User: The target is a hemerythrin-like domain-containing protein from Pseudoduganella.

Target sequence: MEQQCLPADMVLGEPTLDTAHGKTFAALVNTLALPEDQFMAAYGDVVDGIETDFRYEEQLMESFQCPDAALHRAQHARMLAGLHHAESALMQGDADPAHRALRALVDWLPFHIVTQDRHLLRMVRQGNGAAPVPAY

Starting antibody Fv: VH: EVQLVESGGGLVQPGGSLRLSCAASGFTDIFQYDHWVRQAPGKGLEWVASIYAFLGGTYYADSVKGRFTISADTSKNTAYLQMNSLRAEDTAVYYCARSKSSHYFAYWGQGTLVTVSS VL: DIQMTQSPSSLSASVGDRVTITCRASQSVYFFLAWYQQKPGKAPKLLIYSASRLQSGVPSRFSGSRSGTDFTLTISSLQPEDFATYYCQQLLSSPYTFGQGTKVEIK

Reply: All structures and binding effects here are computed, not measured.

User: With each chain numbered sequentially, VH S101 rests against target D96. What does S to D at position 101 do?

Reply: Predicted binding is much weaker, and the model finds no reliable pose. A negative charge beside the acidic target D96 probably causes repulsion. The starting design remains the current lead.

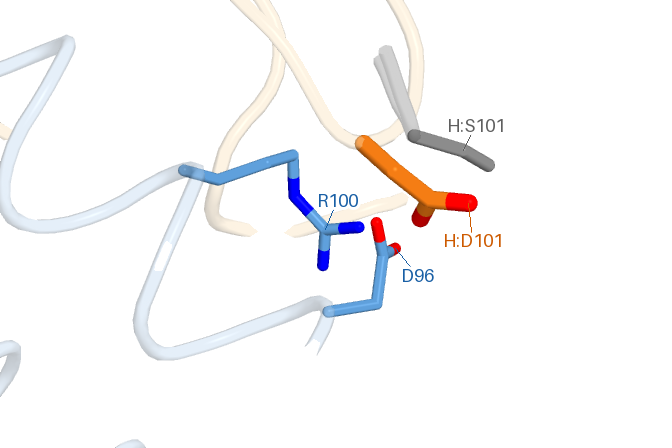
VH S to D at position 101, overlaid on the earlier pose, with the old side chain gray, the new one orange and target D96 and R100 blue. Throughout, dashed lines are the polar contacts of just the one model drawn; the discussion ignores those that don't recur across predictions.

User: What about G to E at position 57 of VH together with F to E at position 31 of VL? The glycine grazes target F111, and the phenylalanine covers target V29, L32 and A33.

Reply: This variant is far less likely to bind, by the model, and has no dependable placement. Both substitutions bring charge to nonpolar surfaces, so either could be responsible.

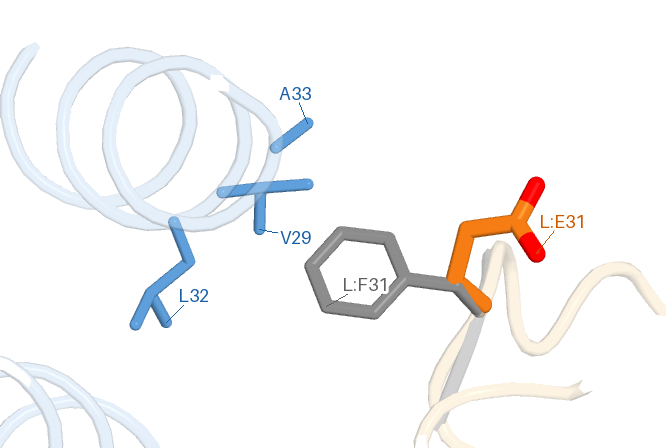
VL F to E at position 31, overlaid on the earlier pose beside target V29, L32 and A33.

User: VH Y33 lies against target D107. How does Y to D at position 33 fare?

Reply: It brings a large predicted loss, with no trustworthy pose. The likely cost is removing the ring's packing while placing one carboxylate near another.

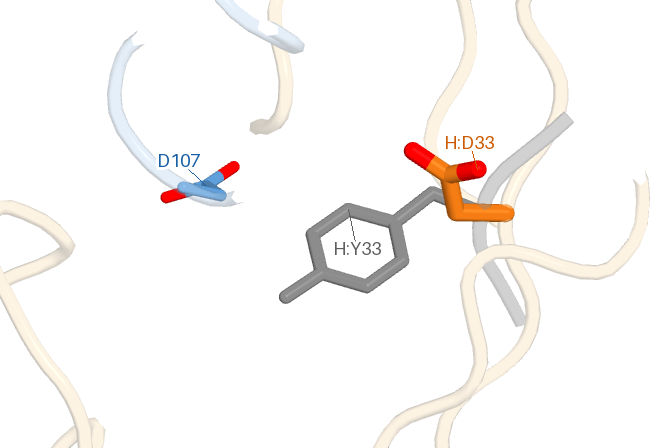
VH Y to D at position 33, overlaid on the earlier pose beside target D107.

User: VH S102 has no stable target contact. What happens with S to G at position 102?

Reply: Predicted binding is essentially unchanged, so serine stays. The glycine only brushes target R100, and the serine hydroxyl seems to contribute little.

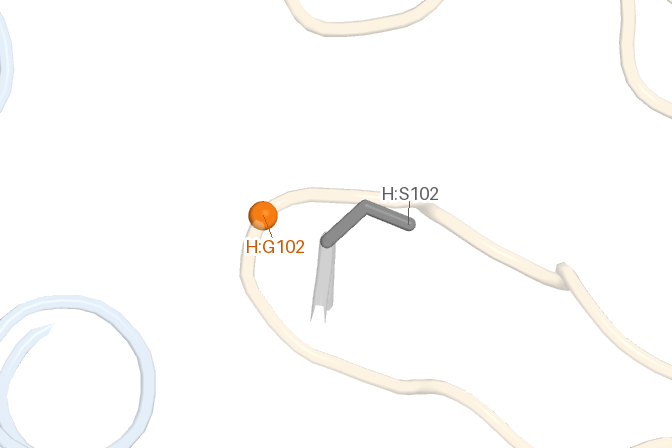
VH S to G at position 102, with no target residue near enough to draw.

User: In CDR-H2, VH Y52 contacts target A104 and D107, hydrogen bonding to the latter. And Y to S at position 52?

Reply: The modelled interaction gets much stronger, and this variant becomes the current lead. The serine makes no lasting contact itself. However, VH L55 shifts from target R78 to W108, VH I30 moves from target G82 to H85, and VH D29 adds packing against target R100. Removing the bulky ring may let the surrounding loops settle more favorably.

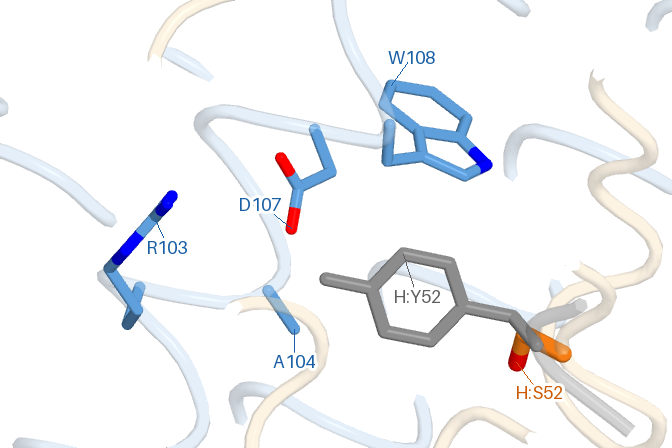
VH Y to S at position 52, with target R103, A104, D107 and W108.

User: VL F32 touches target V29, L32, R103 and V106. What follows from F to E at position 32?

Reply: Predicted binding is far weaker. The glutamate forms a salt bridge with target R103, but the ring's nonpolar contacts disappear. VL Y30 also loses target F25, and VL F31 loses target V29 and L32. One charge pair apparently cannot replace this hydrophobic cluster.

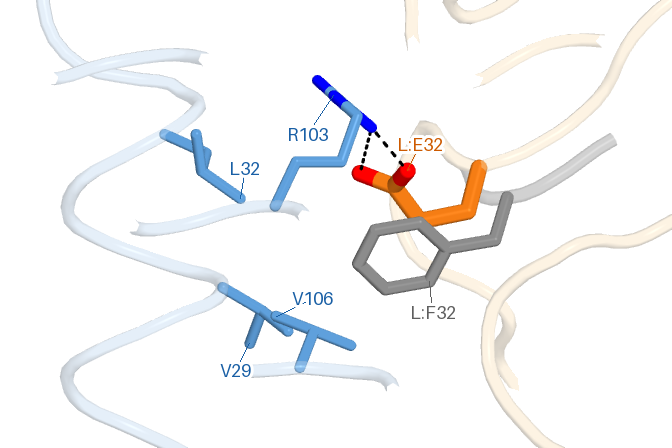
VL F to E at position 32, with target V29, L32, R103 and V106.

User: In the current lead, VH S102 just reaches target R103. How about S to K at position 102?

Reply: That is a predicted loss, and the lysine finds no steady partner. Since glycine is tolerated, length or positive charge may be the problem, though the contacts do not settle it.

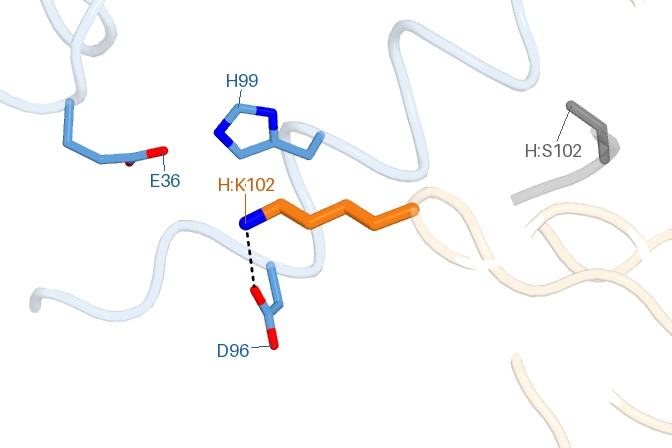
VH S to K at position 102, with the old binder overlaid on the new pose near target E36, D96 and H99.

User: VH L55 sits against target M79 and W108. What does L to Y at position 55 give?

Reply: The modelled interaction gets weaker. Tyrosine keeps both partners and adds target R78 and A104, but packing rearranges elsewhere, with VH F31 losing target A104 and VH D29 no longer packing against target R100. The larger ring may crowd its neighbors.

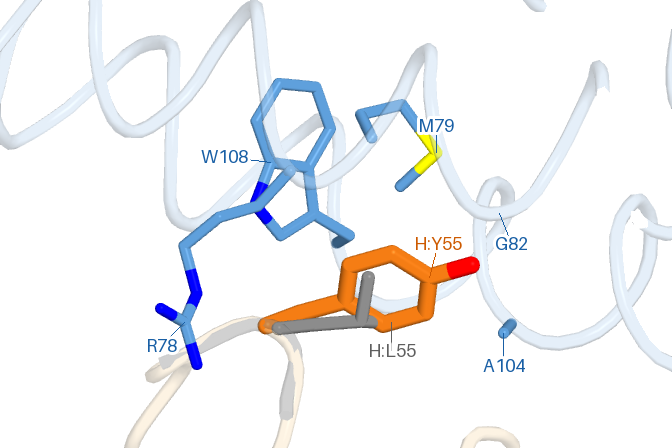
VH L to Y at position 55, with target R78, M79, A104 and W108.

User: Consider F to Y at position 54 of VH with Y to T at position 30 of VL. VH F54 skims target R78 and G82, while VL Y30 contacts target E2, Q4, F25 and V29 and hydrogen bonds to the target's C5 backbone.

Reply: By the model, this variant is less likely to bind. VH Y54 packs against target R78 and hydrogen bonds to its backbone, but VL T30 retains only target V29. Threonine's shorter reach plausibly outweighs the new bond, although neither substitution is tested alone.

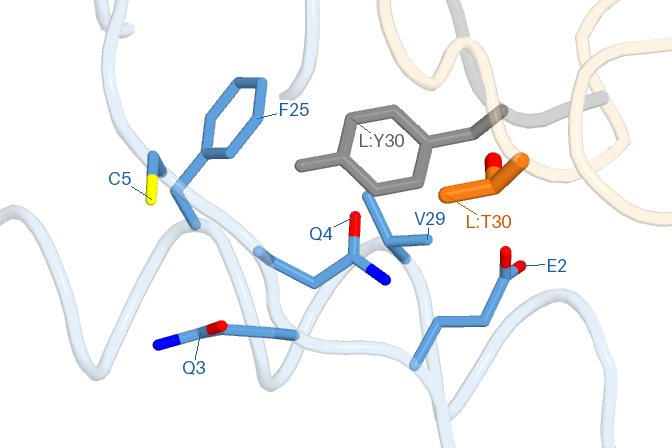
VL Y to T at position 30, with target E2, Q4, C5, F25 and V29.

User: VH D29 and S101 both touch target R100, the aspartate forming a salt bridge. What about D to E at position 29 plus S to F at position 101?

Reply: The predicted loss is large, and no reliable pose emerges. Phenylalanine may be too bulky, or the longer glutamate may misalign the salt bridge. The two effects cannot be separated.

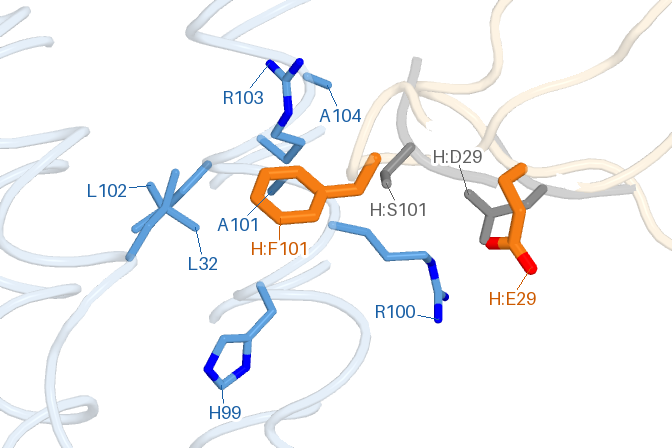
VH S to F at position 101 and D to E at position 29, overlaid on the earlier pose near target H99, R100 and R103.

User: VH Y59 contacts target D107 and F111 and hydrogen bonds to that aspartate's backbone. What does Y to F at position 59 change?

Reply: Predicted binding is weaker. The ring keeps both partners, but without the hydroxyl the hydrogen bond is gone, which probably explains the loss. VL F31 also slips off target V29.

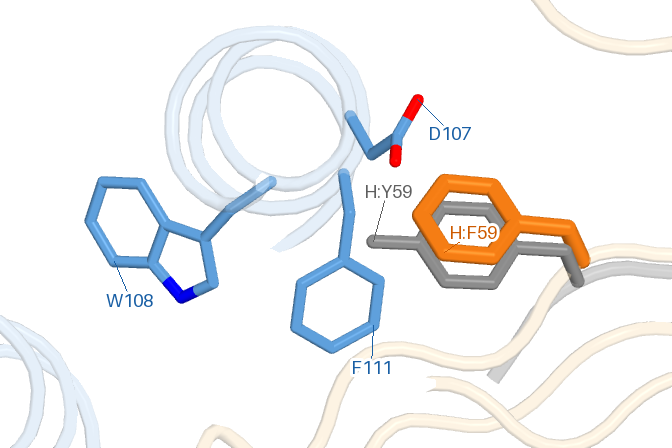
VH Y to F at position 59, with target D107, W108 and F111.

User: VH G56 lightly touches target F111. And G to N at position 56?

Reply: The modelled interaction gets much weaker. Asparagine makes no stable contact. Despite some new contacts elsewhere, VH L55 loses target M79, VH I30 loses target H85, and VH Y59 loses its hydrogen bond. Glycine may permit a CDR-H2 shape that asparagine disturbs.

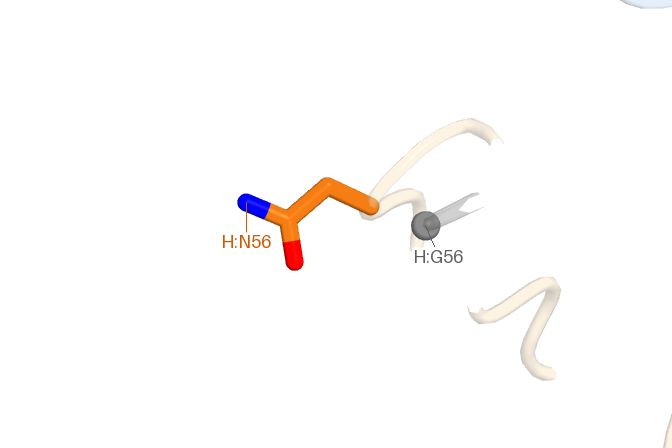
VH G to N at position 56, with the old binder overlaid on the new pose and no target residue near enough to draw.

User: VH F31 contacts target G82, A86, R100, A101 and A104, while VH S99 has no steady partner. What comes of F to L at position 31 with S to D at position 99?

Reply: Together they give a predicted gain, and both join the current lead. VH L31 keeps target G82, A101 and A104, while VH D99 has no stable contact in this variant. VH L55 regains target R78, VH Y104 meets target R103, and VH S101 moves from target R100 to D96. Leucine may fit the small target residues better, and aspartate may complement nearby arginines, but neither can be credited alone.

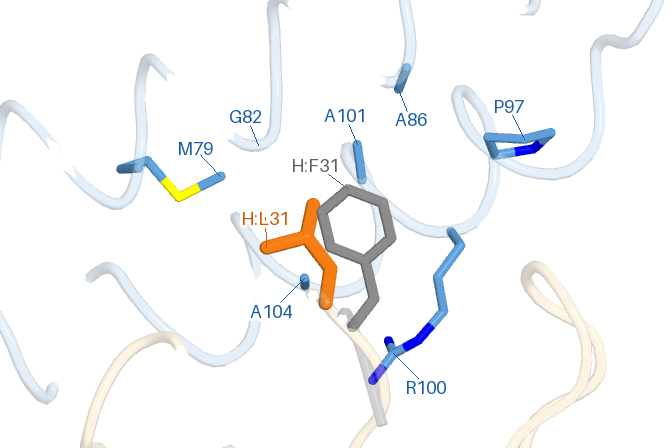
VH F to L at position 31, with target G82, A86, R100, A101 and A104.

User: VH I30 only grazes target G82 and H85. How does I to T at position 30 turn out?

Reply: The variant is far less likely to bind, by the model. Threonine holds no steady contact, and VH Y104 loses target R103. These small changes do not explain so large an effect, though isoleucine may help shape the loop.

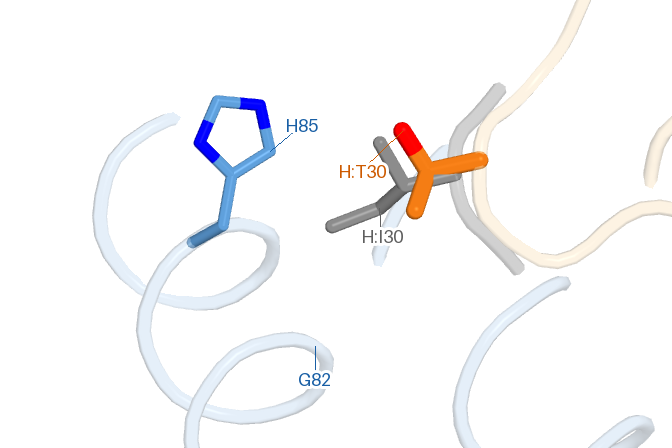
VH I to T at position 30, with target G82 and H85.

User: VL F31 lies over target V29, L32 and A33. What about F to Y at position 31?

Reply: Predicted binding is stronger, making this the current lead. Tyrosine preserves that packing and adds hydrogen bonds to the backbone of target V29 and A33, although VL F32 loses target V106. The hydroxyl seems to add a polar anchor while the ring still covers the nonpolar patch.

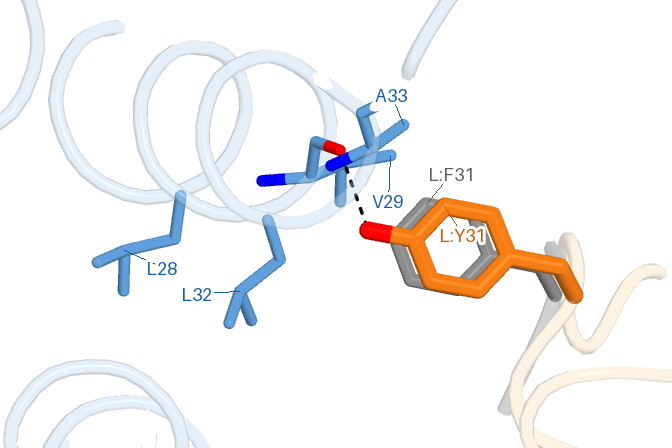
VL F to Y at position 31, with target L28, V29, L32 and A33.

User: VH G57 brushes target F111. What does G to I at position 57 do?

Reply: The modelled interaction gets weaker, so glycine stays. Isoleucine packs against target W108 and F111, but VH Y59 loses its packing with target D107 and F111. The new side chain may displace a more useful neighbor.

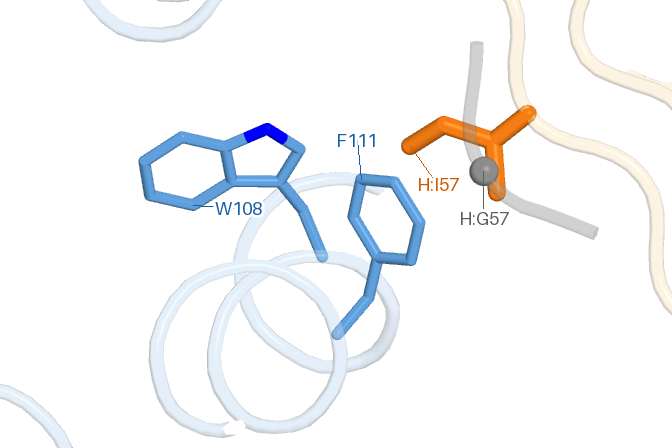
VH G to I at position 57, with target W108 and F111.

User: Which design is best overall, and what does this target want from a binder?

Reply: The best design has much stronger predicted binding than the start. In VH it carries F to L at position 31, Y to S at position 52 and S to D at position 99, and in VL it carries F to Y at position 31.

Its sequence is: VH: EVQLVESGGGLVQPGGSLRLSCAASGFTDILQYDHWVRQAPGKGLEWVASISAFLGGTYYADSVKGRFTISADTSKNTAYLQMNSLRAEDTAVYYCARDKSSHYFAYWGQGTLVTVSS VL: DIQMTQSPSSLSASVGDRVTITCRASQSVYYFLAWYQQKPGKAPKLLIYSASRLQSGVPSRFSGSRSGTDFTLTISSLQPEDFATYYCQQLLSSPYTFGQGTKVEIK

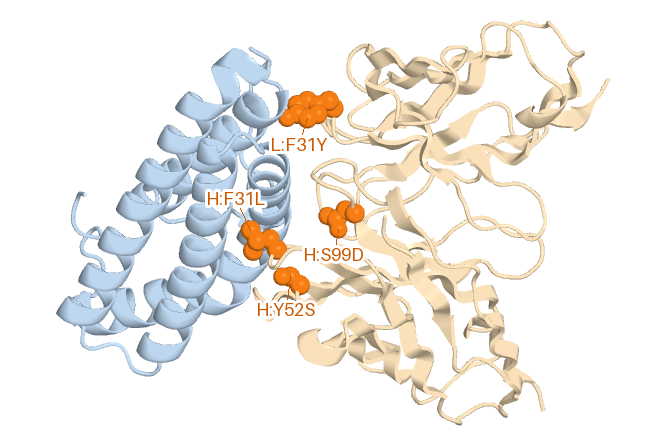
The final complex, with the target pale blue, the binder pale orange and the substituted side chains as orange spheres.

The predictions favor aromatic rings at VL positions 30 to 32 over target F25, V29, L32 and A33, with tyrosines at VL 30 and 31 hydrogen bonding to the target backbone. Around target D107, they favor keeping VH Y33 and Y59, which sit alongside a hydrogen bond from VL Y96.

Moderately sized nonpolar side chains suit the neighboring surface, with VH L31 on target G82, A101 and A104, VH L55 on target R78, M79 and W108, and VH I30 by target H85. In the final model, VH D29 and D99 both form salt bridges with target R100.

The predictions also favor small residues at VH 52, 56, 57, 101 and 102. They disfavor acidic side chains facing target D96, D107 or the nonpolar patch, and added bulk that gains contacts at a neighbor's expense.